# Antibody Fv replacements against an Alistipes Arm DNA-binding domain-containing protein

Target, Arm DNA-binding domain-containing protein from Alistipes: MKRTTFSVVFFCKKTKLTKKGTAPIYARITTSGRSTEIYTQCRIEPEHWNQRLERCMLRDPVSTQINGILATYRTNILAAYG

Starting Fv, numbered sequentially along each chain: VH: QVQLVQSGAEVKKPGSSVKVSCKASGGAIKLLRISWVRQAPGQGLEWMGWILSTVDMENYAQKFQGRVIITADESSNTAYMELNSLKSEDTAVYYCAKIGYKFASPGSGPIVFFLDIWGQGTMVTVSS VL: DIVLTQTPLSLPVSLGDQASISCRSSQSPNNIFAFNYLHWYLQKPGQSPKLLIYKTSNRASGVPDRFSGSGSGTDFTLKISRVEAEDLGVYFCSQPELPFISTFGAGTKLELK

Predicted starting complex, target first:
Amino acid sequence: MKRTTFSVVFFCKKTKLTKKGTAPIYARITTSGRSTEIYTQCRIEPEHWNQRLERCMLRDPVSTQINGILATYRTNILAAYG
Amino acid sequence: QVQLVQSGAEVKKPGSSVKVSCKASGGAIKLLRISWVRQAPGQGLEWMGWILSTVDMENYAQKFQGRVIITADESSNTAYMELNSLKSEDTAVYYCAKIGYKFASPGSGPIVFFLDIWGQGTMVTVSS
Amino acid sequence: DIVLTQTPLSLPVSLGDQASISCRSSQSPNNIFAFNYLHWYLQKPGQSPKLLIYKTSNRASGVPDRFSGSGSGTDFTLKISRVEAEDLGVYFCSQPELPFISTFGAGTKLELK
């Protein structure tokens, strides 16, 4: 019997890099083998994104706001699915 | 301390366009997330959209999608809101406002955000 | 979309009265873009709105302690323990939504009888 699984992963979609050097950040929500992707409406220069930590590594105000938005998404997604 | 000063009142005809300016002082516009909100006479507040020019991000309310263009000019330290195809129901005071924020935990907690600094407003009257 | 329903729309008072303004949110607990708190703004006559209360119950800088906010879930309240002349104006509740969207109630006009 396959157990119900749940995950949320934030990622920088580098294939959508703009000429200004930023790429969009998406949330991938996976439940029991089905996935959906939600655009977070955050963008970052990919060189400042850490995929293992799923966060922006710069400490400037824009980057810290992005990390706060991602933390909010994670909280809300876990509450909706947990 | 950031301050936002807006352009003066305008009278427009239906079908024309208006471009309201919002000049920042005490901070660089490229680092500010600027929201636009309007208020029709005797009515409530209606969010229109926001911009953060540092990362080429903007977001528009669905009601205004296709009619509103929000931009920022770093060299003049000014944000702009352009509303096209004006109708009489677009008569309102238009505000720019800085989005302020706090974190629930330092550096990595969920964000709390609000409109903390407002411009003085720009009356736009659309009449034939 | 979030709808904020404020009651009453007009609140006539005498100076020194206690005042209470309600805001009800239509948001769903399953809305991953929504927050479980809201803000209050005061627009005094002829002025821009100004932040009064953030995150349900926190007073903004310079806001007197006669203002208090409370609420949970979808029901929120702003109370003024003793109305002063400088408190007159229109009170808006506002609920944020990701990403940086602000939804407003229709407003409650606090005015002299």

All structures and binding outcomes here were predicted by computation, not measured.

## 1. Heavy-chain 101

With Y to P at heavy-chain position 101, predicted affinity fell sharply from that of the starting design, which remained the running best. In CDR-H3, Y101 had rested against helical target residue Q65. The mutant could not be placed reliably on the target. Proline may have both removed a broad contact surface and distorted the loop.

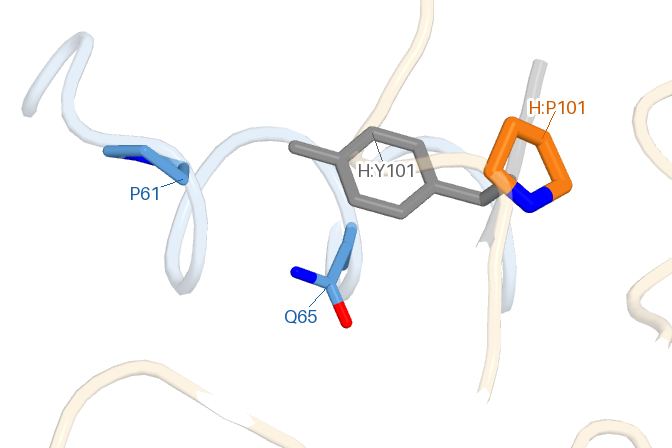
Y to P at heavy-chain position 101, laid onto the earlier pose near target P61 and Q65, with the old side chain gray, the new one orange and target residues blue. The close-ups each come from a single predicted structure, whose polar contacts are dashed; some don't hold up in repeat predictions, and the text doesn't count them.

## 2. Heavy-chain 109, 110 and 111

This mutant carried G to D at position 109, P to G at 110 and I to V at 111, all in heavy-chain CDR-H3. It was predicted to bind more weakly than the running best and was dropped.

D109 gained a salt bridge to target R55, but G110 only grazed target A71 and T72, where proline had sat snugly. I111 had contacted target Q65, G68 and I69 and hydrogen-bonded through its backbone to G68 and T72; V111 kept only contact with G68. The smaller side chains may have cost more than the salt bridge returned.

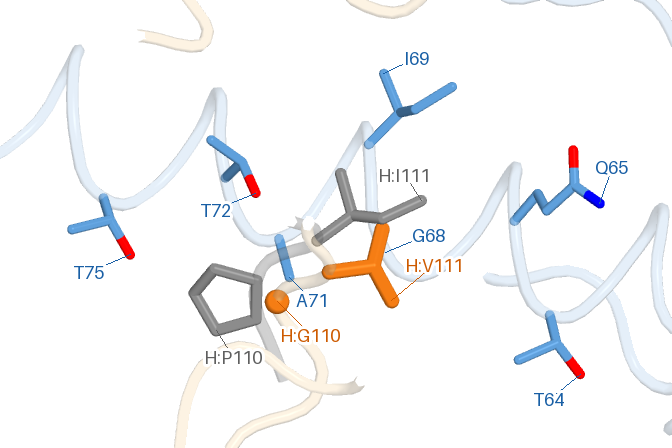
I to V at heavy-chain position 111 and P to G at 110, with target Q65, G68, I69, A71 and T72.

## 3. Heavy-chain 58 and 111, light-chain 98

With E to Q at heavy-chain position 58, I to L at heavy-chain 111 and L to I at light-chain 98, the complex was expected to be much less stable. The mutant had no dependable pose and was set aside.

Heavy-chain E58 had made no lasting target contact, whereas I111 had lain along the target helix and light-chain L98, in CDR-L3, against target T72 and Y73. Shifted side-chain branching could have spoiled either fit, but no single replacement could be blamed.

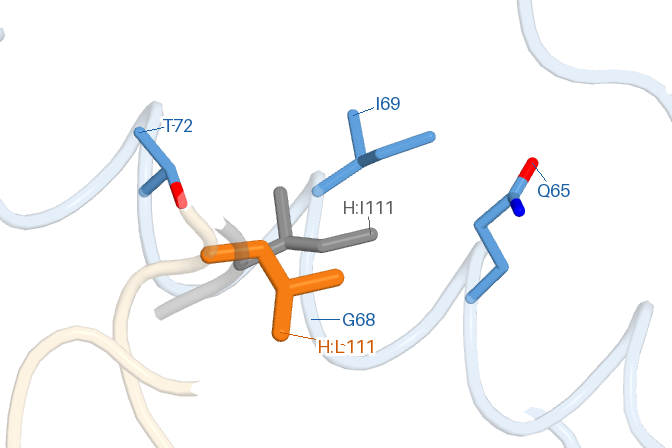
I to L at heavy-chain position 111, with target Q65, G68, I69 and T72.

## 4. Heavy-chain 111

I to R at heavy-chain position 111 likely disfavored complex formation strongly, and was not kept. No reliable binding arrangement emerged. Isoleucine had covered the surface at target G68 and I69, where a long, charged arginine presumably fitted poorly and lacked an acidic partner.

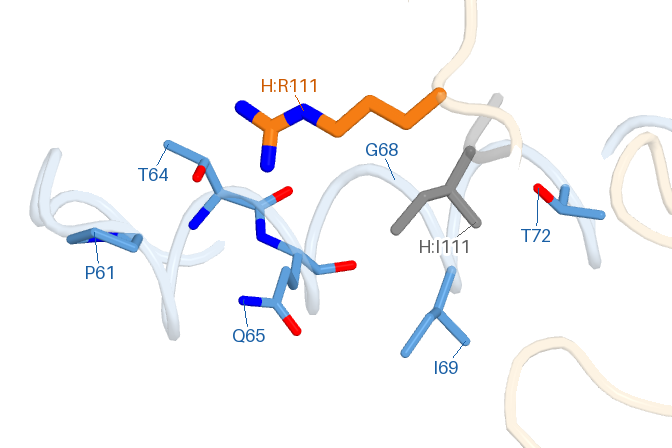
I to R at heavy-chain position 111, laid onto the earlier pose near target Q65, G68, I69 and T72.

## 5. Heavy-chain 107 and 108, light-chain 99

Next came G to Q at heavy-chain position 107, S to W at heavy-chain 108 and P to N at light-chain 99, which together worsened predicted binding. The running best stood.

In CDR-H3, position 107 stayed clear of the target, while W108 newly reached target R55. Light-chain N99 touched target Q41, as proline had. Elsewhere, heavy-chain R33 lost its hydrogen bond to target Q65, and P110 left target A71. The added bulk or the loss of proline's rigidity may have shifted the loops.

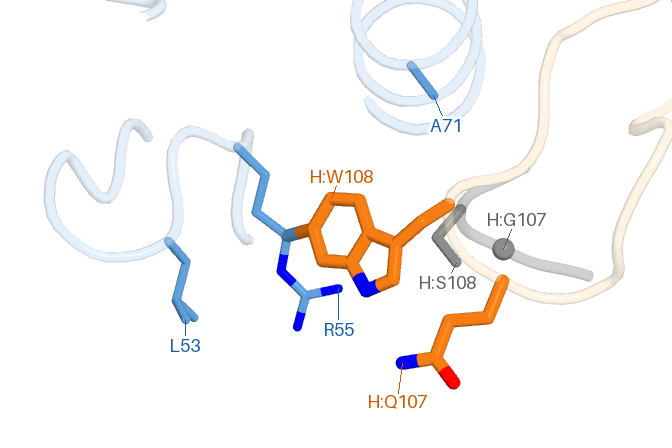
S to W at heavy-chain position 108 and G to Q at 107, with target L53, R55 and A71.

## 6. Heavy-chain 55 and 110

With V to L at heavy-chain position 55 and P to V at heavy-chain 110, predicted affinity rose, and this mutant became the running best.

In CDR-H2, V55 had only brushed target T22, R43 and V62; the longer leucine settled against V62. V110 kept target T72 and exchanged A71 for T75. Heavy-chain F113 gained contact with target Q65 and I69, although hydrogen bonds from heavy-chain N59 to target Q41 and I111 to target G68 disappeared. Better nonpolar coverage plausibly outweighed those losses.

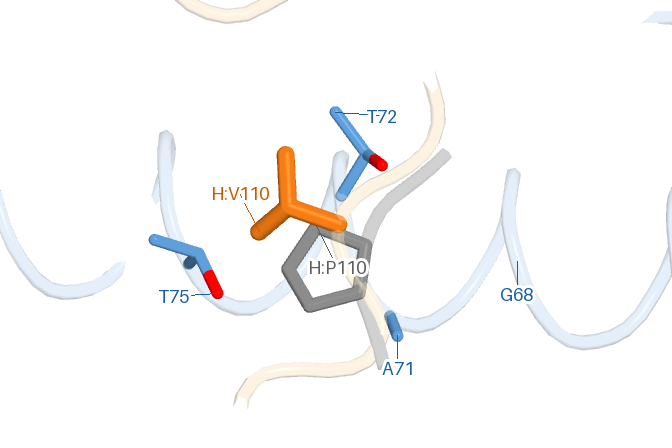
P to V at heavy-chain position 110, with target G68, A71, T72 and T75.

## 7. Heavy-chain 99, 109 and 110

This mutant combined I to V at position 99, G to E at 109 and V to P at 110, all heavy-chain. It was modelled as a stronger binder than the running best and took its place.

Position 99 made no persistent contact either way. Where glycine had skimmed the helix, E109 lay against target A71 and formed a salt bridge with R55. The restored P110 covered target A71 and T72. Heavy-chain L31 and T54 also reached target V62, and D56 hydrogen-bonded to target T22. Unlike in mutant 2, the acidic residue came with P110 and I111 intact, which may have mattered, though no replacement was isolated.

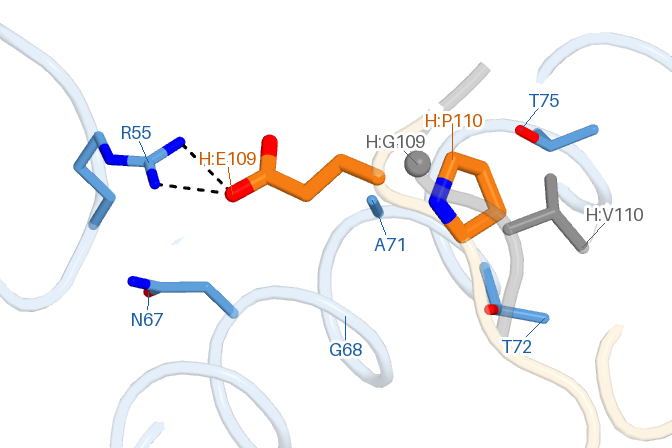
V to P at heavy-chain position 110 and G to E at 109, with target R55, A71, T72 and T75.

## 8. Heavy-chain 55 and 109

Once the heavy chain acquired L to N at position 55 and E to R at 109, the modelled complex was far less stable. Neither was retained.

N55 traded leucine's nonpolar contacts with target V62 and I66 for a hydrogen bond to the backbone of target R43. R109 put a positive charge beside target R55, replacing the salt bridge. Repulsion and lost hydrophobic contact probably both contributed.

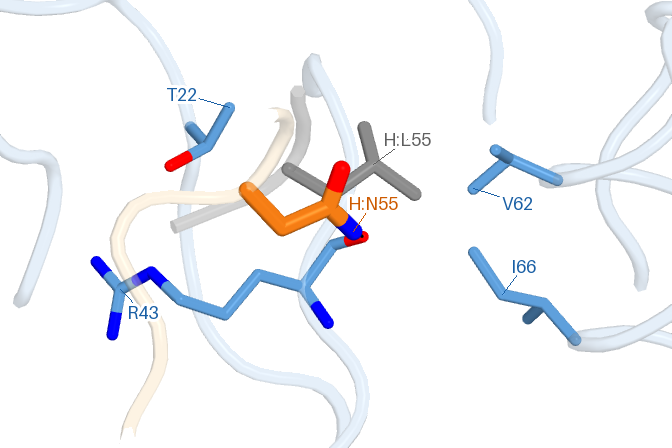
L to N at heavy-chain position 55, with target T22, R43, V62 and I66.

## 9. Heavy-chain 55 and 56

L to I at heavy-chain position 55 with D to H at heavy-chain 56 likely disfavored complex formation, leaving the running best unchanged.

I55 kept target I66 but lost V62. H56 still touched target K20, without aspartate's salt bridge to it or hydrogen bond to target T22. This lysine-bearing loop seemed better matched by an acid, although the shape change at 55 may have shared the cost.

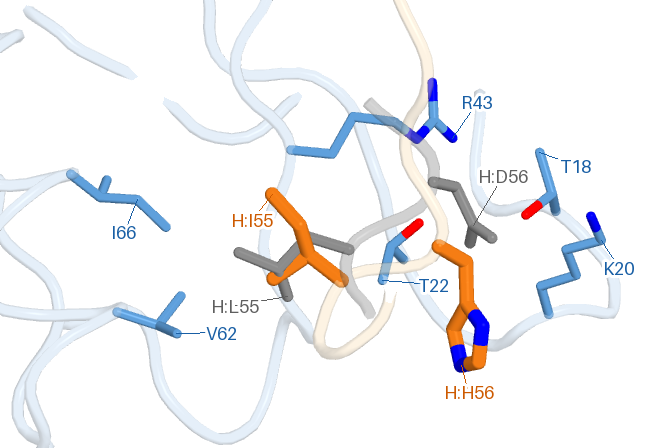
L to I at heavy-chain position 55 and D to H at 56, with target K20, T22, V62 and I66.

## 10. Heavy-chain 31

L to N at heavy-chain position 31 left predicted binding about the same and was not adopted. In CDR-H1, leucine had leaned on target V62, which asparagine scarcely reached. Heavy-chain D56 gained a hydrogen bond to target T18. Either that compensated or the leucine contact mattered little.

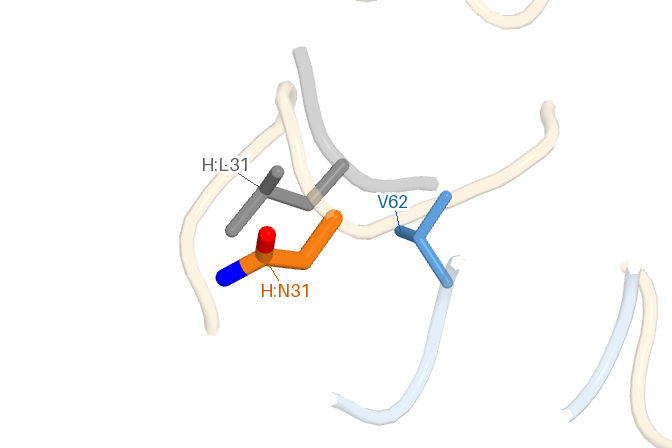
L to N at heavy-chain position 31, with target V62.

## 11. Heavy-chain 111

With I to F at heavy-chain position 111, computed affinity fell steeply, and isoleucine stayed. F111 preserved contact with target Q65 and G68 and the backbone hydrogen bond to T72, but lost I69. Nearby, heavy-chain E109 lost its salt bridge to target R55, and P110 left target A71. The ring probably displaced the loop, suggesting that this site needed the right shape as well as hydrophobicity.

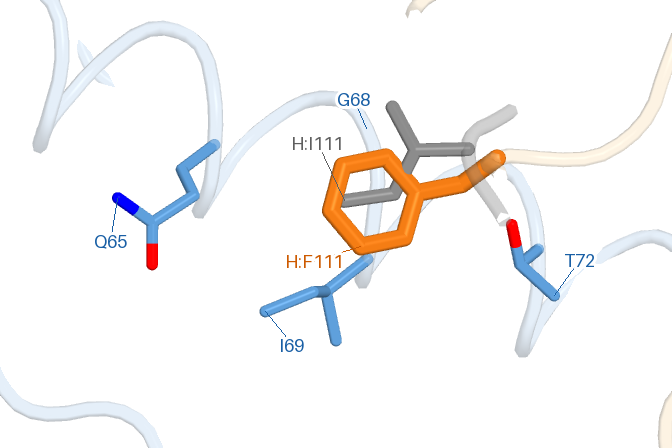
I to F at heavy-chain position 111, with target Q65, G68, I69 and T72.

## 12. Heavy-chain 33, light-chain 32 and 100

This mutant carried R to G at heavy-chain position 33, I to T at light-chain 32 and F to I at light-chain 100. It was predicted to bind about as well as the running best and was not carried forward.

Heavy-chain G33 gave up arginine's hydrogen bond to target Q65. Light-chain T32, in CDR-L1, made less contact with target N76 but kept the backbone hydrogen bond to it and still touched I77. Light-chain I100 met target I69, as phenylalanine had. The surviving contacts may have sufficed, and the arginine appeared dispensable.

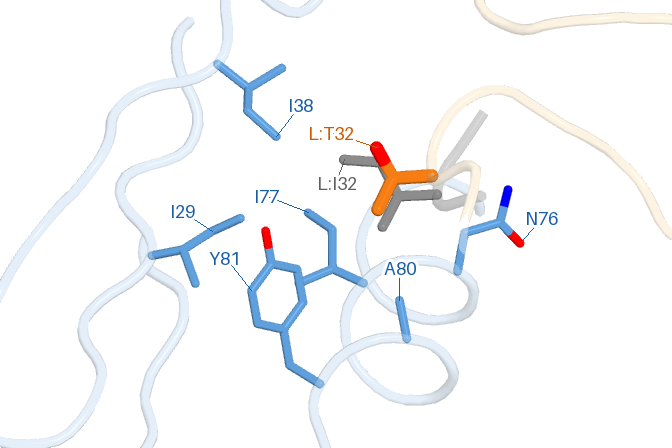
I to T at light-chain position 32, with target I38, N76 and I77.

## 13. Heavy-chain 59, 109 and 113

Given N to S at position 59, E to N at 109 and F to R at 113 in the heavy chain, the complex was expected to be far less stable. This mutant had no trustworthy placement and was dropped.

In the running best, N59 had hydrogen-bonded to target Q41, E109 had paired with target R55, and F113 had covered target I69. Shortening the first, neutralizing the second or putting a charge on the third could each have been costly.

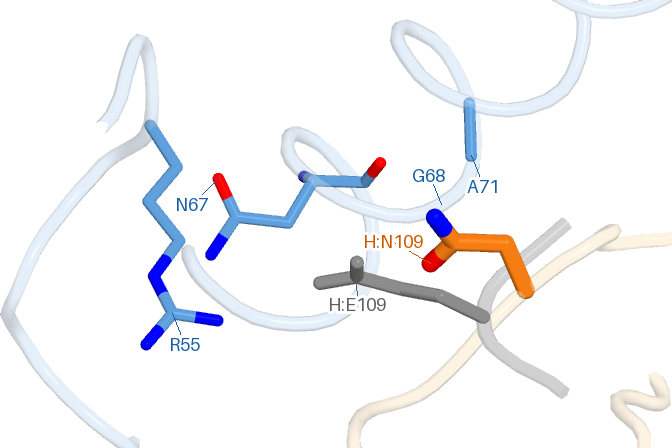
E to N at heavy-chain position 109, with target R55, N67, G68 and A71.

## 14. Heavy-chain 54 and 109

T to W at heavy-chain position 54 with E to I at heavy-chain 109 likely disfavored complex formation by a wide margin. Both were discarded.

W54 lost threonine's contact with target V62 and found no stable substitute, while heavy-chain L31 and L55 also left V62. I109 still touched target A71 but could not pair with R55. Tryptophan may have unsettled CDR-H2, compounding the lost salt bridge.

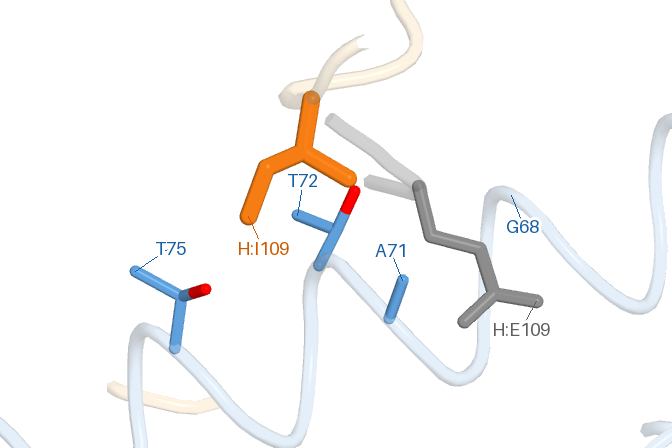
E to I at heavy-chain position 109, with the old binder laid onto the new pose near target G68, A71, T72 and T75.

## 15. Heavy-chain 33

R to F at heavy-chain position 33 improved predicted binding and gave a new running best. In CDR-H1, arginine had hydrogen-bonded to target Q65; phenylalanine lay against that residue instead. The gain came even though heavy-chain T54 and L55 lost contact with target V62. Since the mutant containing glycine here had been neutral, the ring's surface probably offered more than the hydrogen bond had.

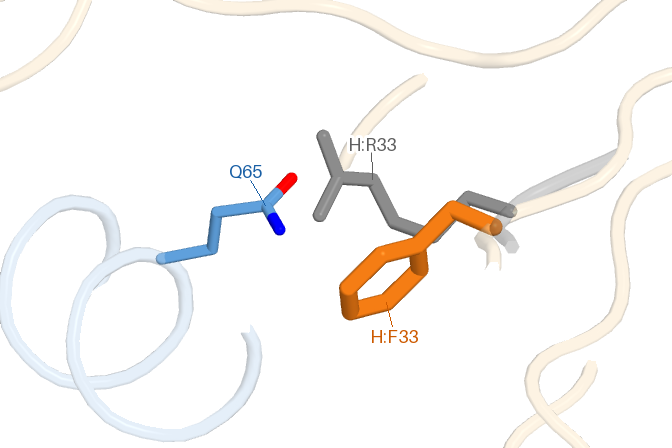
R to F at heavy-chain position 33, with target Q65.

## The resulting design

Mutant 15 was the best overall, predicted to bind far better than the start, with a confidently modelled interface. It retained four heavy-chain replacements: R to F at position 33, V to L at 55, I to V at 99 and G to E at 109.

Final Fv: VH: QVQLVQSGAEVKKPGSSVKVSCKASGGAIKLLFISWVRQAPGQGLEWMGWILSTLDMENYAQKFQGRVIITADESSNTAYMELNSLKSEDTAVYYCAKVGYKFASPGSEPIVFFLDIWGQGTMVTVSS VL: DIVLTQTPLSLPVSLGDQASISCRSSQSPNNIFAFNYLHWYLQKPGQSPKLLIYKTSNRASGVPDRFSGSGSGTDFTLKISRVEAEDLGVYFCSQPELPFISTFGAGTKLELK

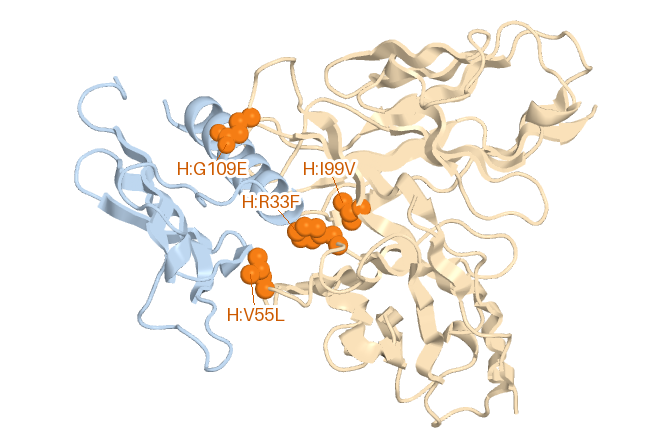
The whole final complex, with the target pale blue, the binder pale orange and side chains differing from the start as orange spheres.

## What the predictions favored

The predictions favored close, mostly nonpolar coverage of the target's helical face from V62 to I77. Single replacements gave the firmest evidence: isoleucine at heavy-chain 111 over target G68 and I69, and aromatic rings at heavy-chain 33 and 101 against target Q65. Combined mutants suggested acids at heavy-chain 56 and 109, facing target K20 and R55, leucine at 55, proline or valine at 110, and phenylalanine at 113.

The light chain contributed F33, F35 and L98 around target T72 and Y73, with backbone hydrogen bonds from positions 32 and 34 to target N76. Heavy-chain 31 and light-chain 32 and 100 appeared more tolerant.

The predictions argued against proline at heavy-chain 101 and against arginine or phenylalanine at 111. Less directly, they disfavored shrinking heavy-chain 110 and 111, removing either acid, or placing positive charge beside target R55 or I69.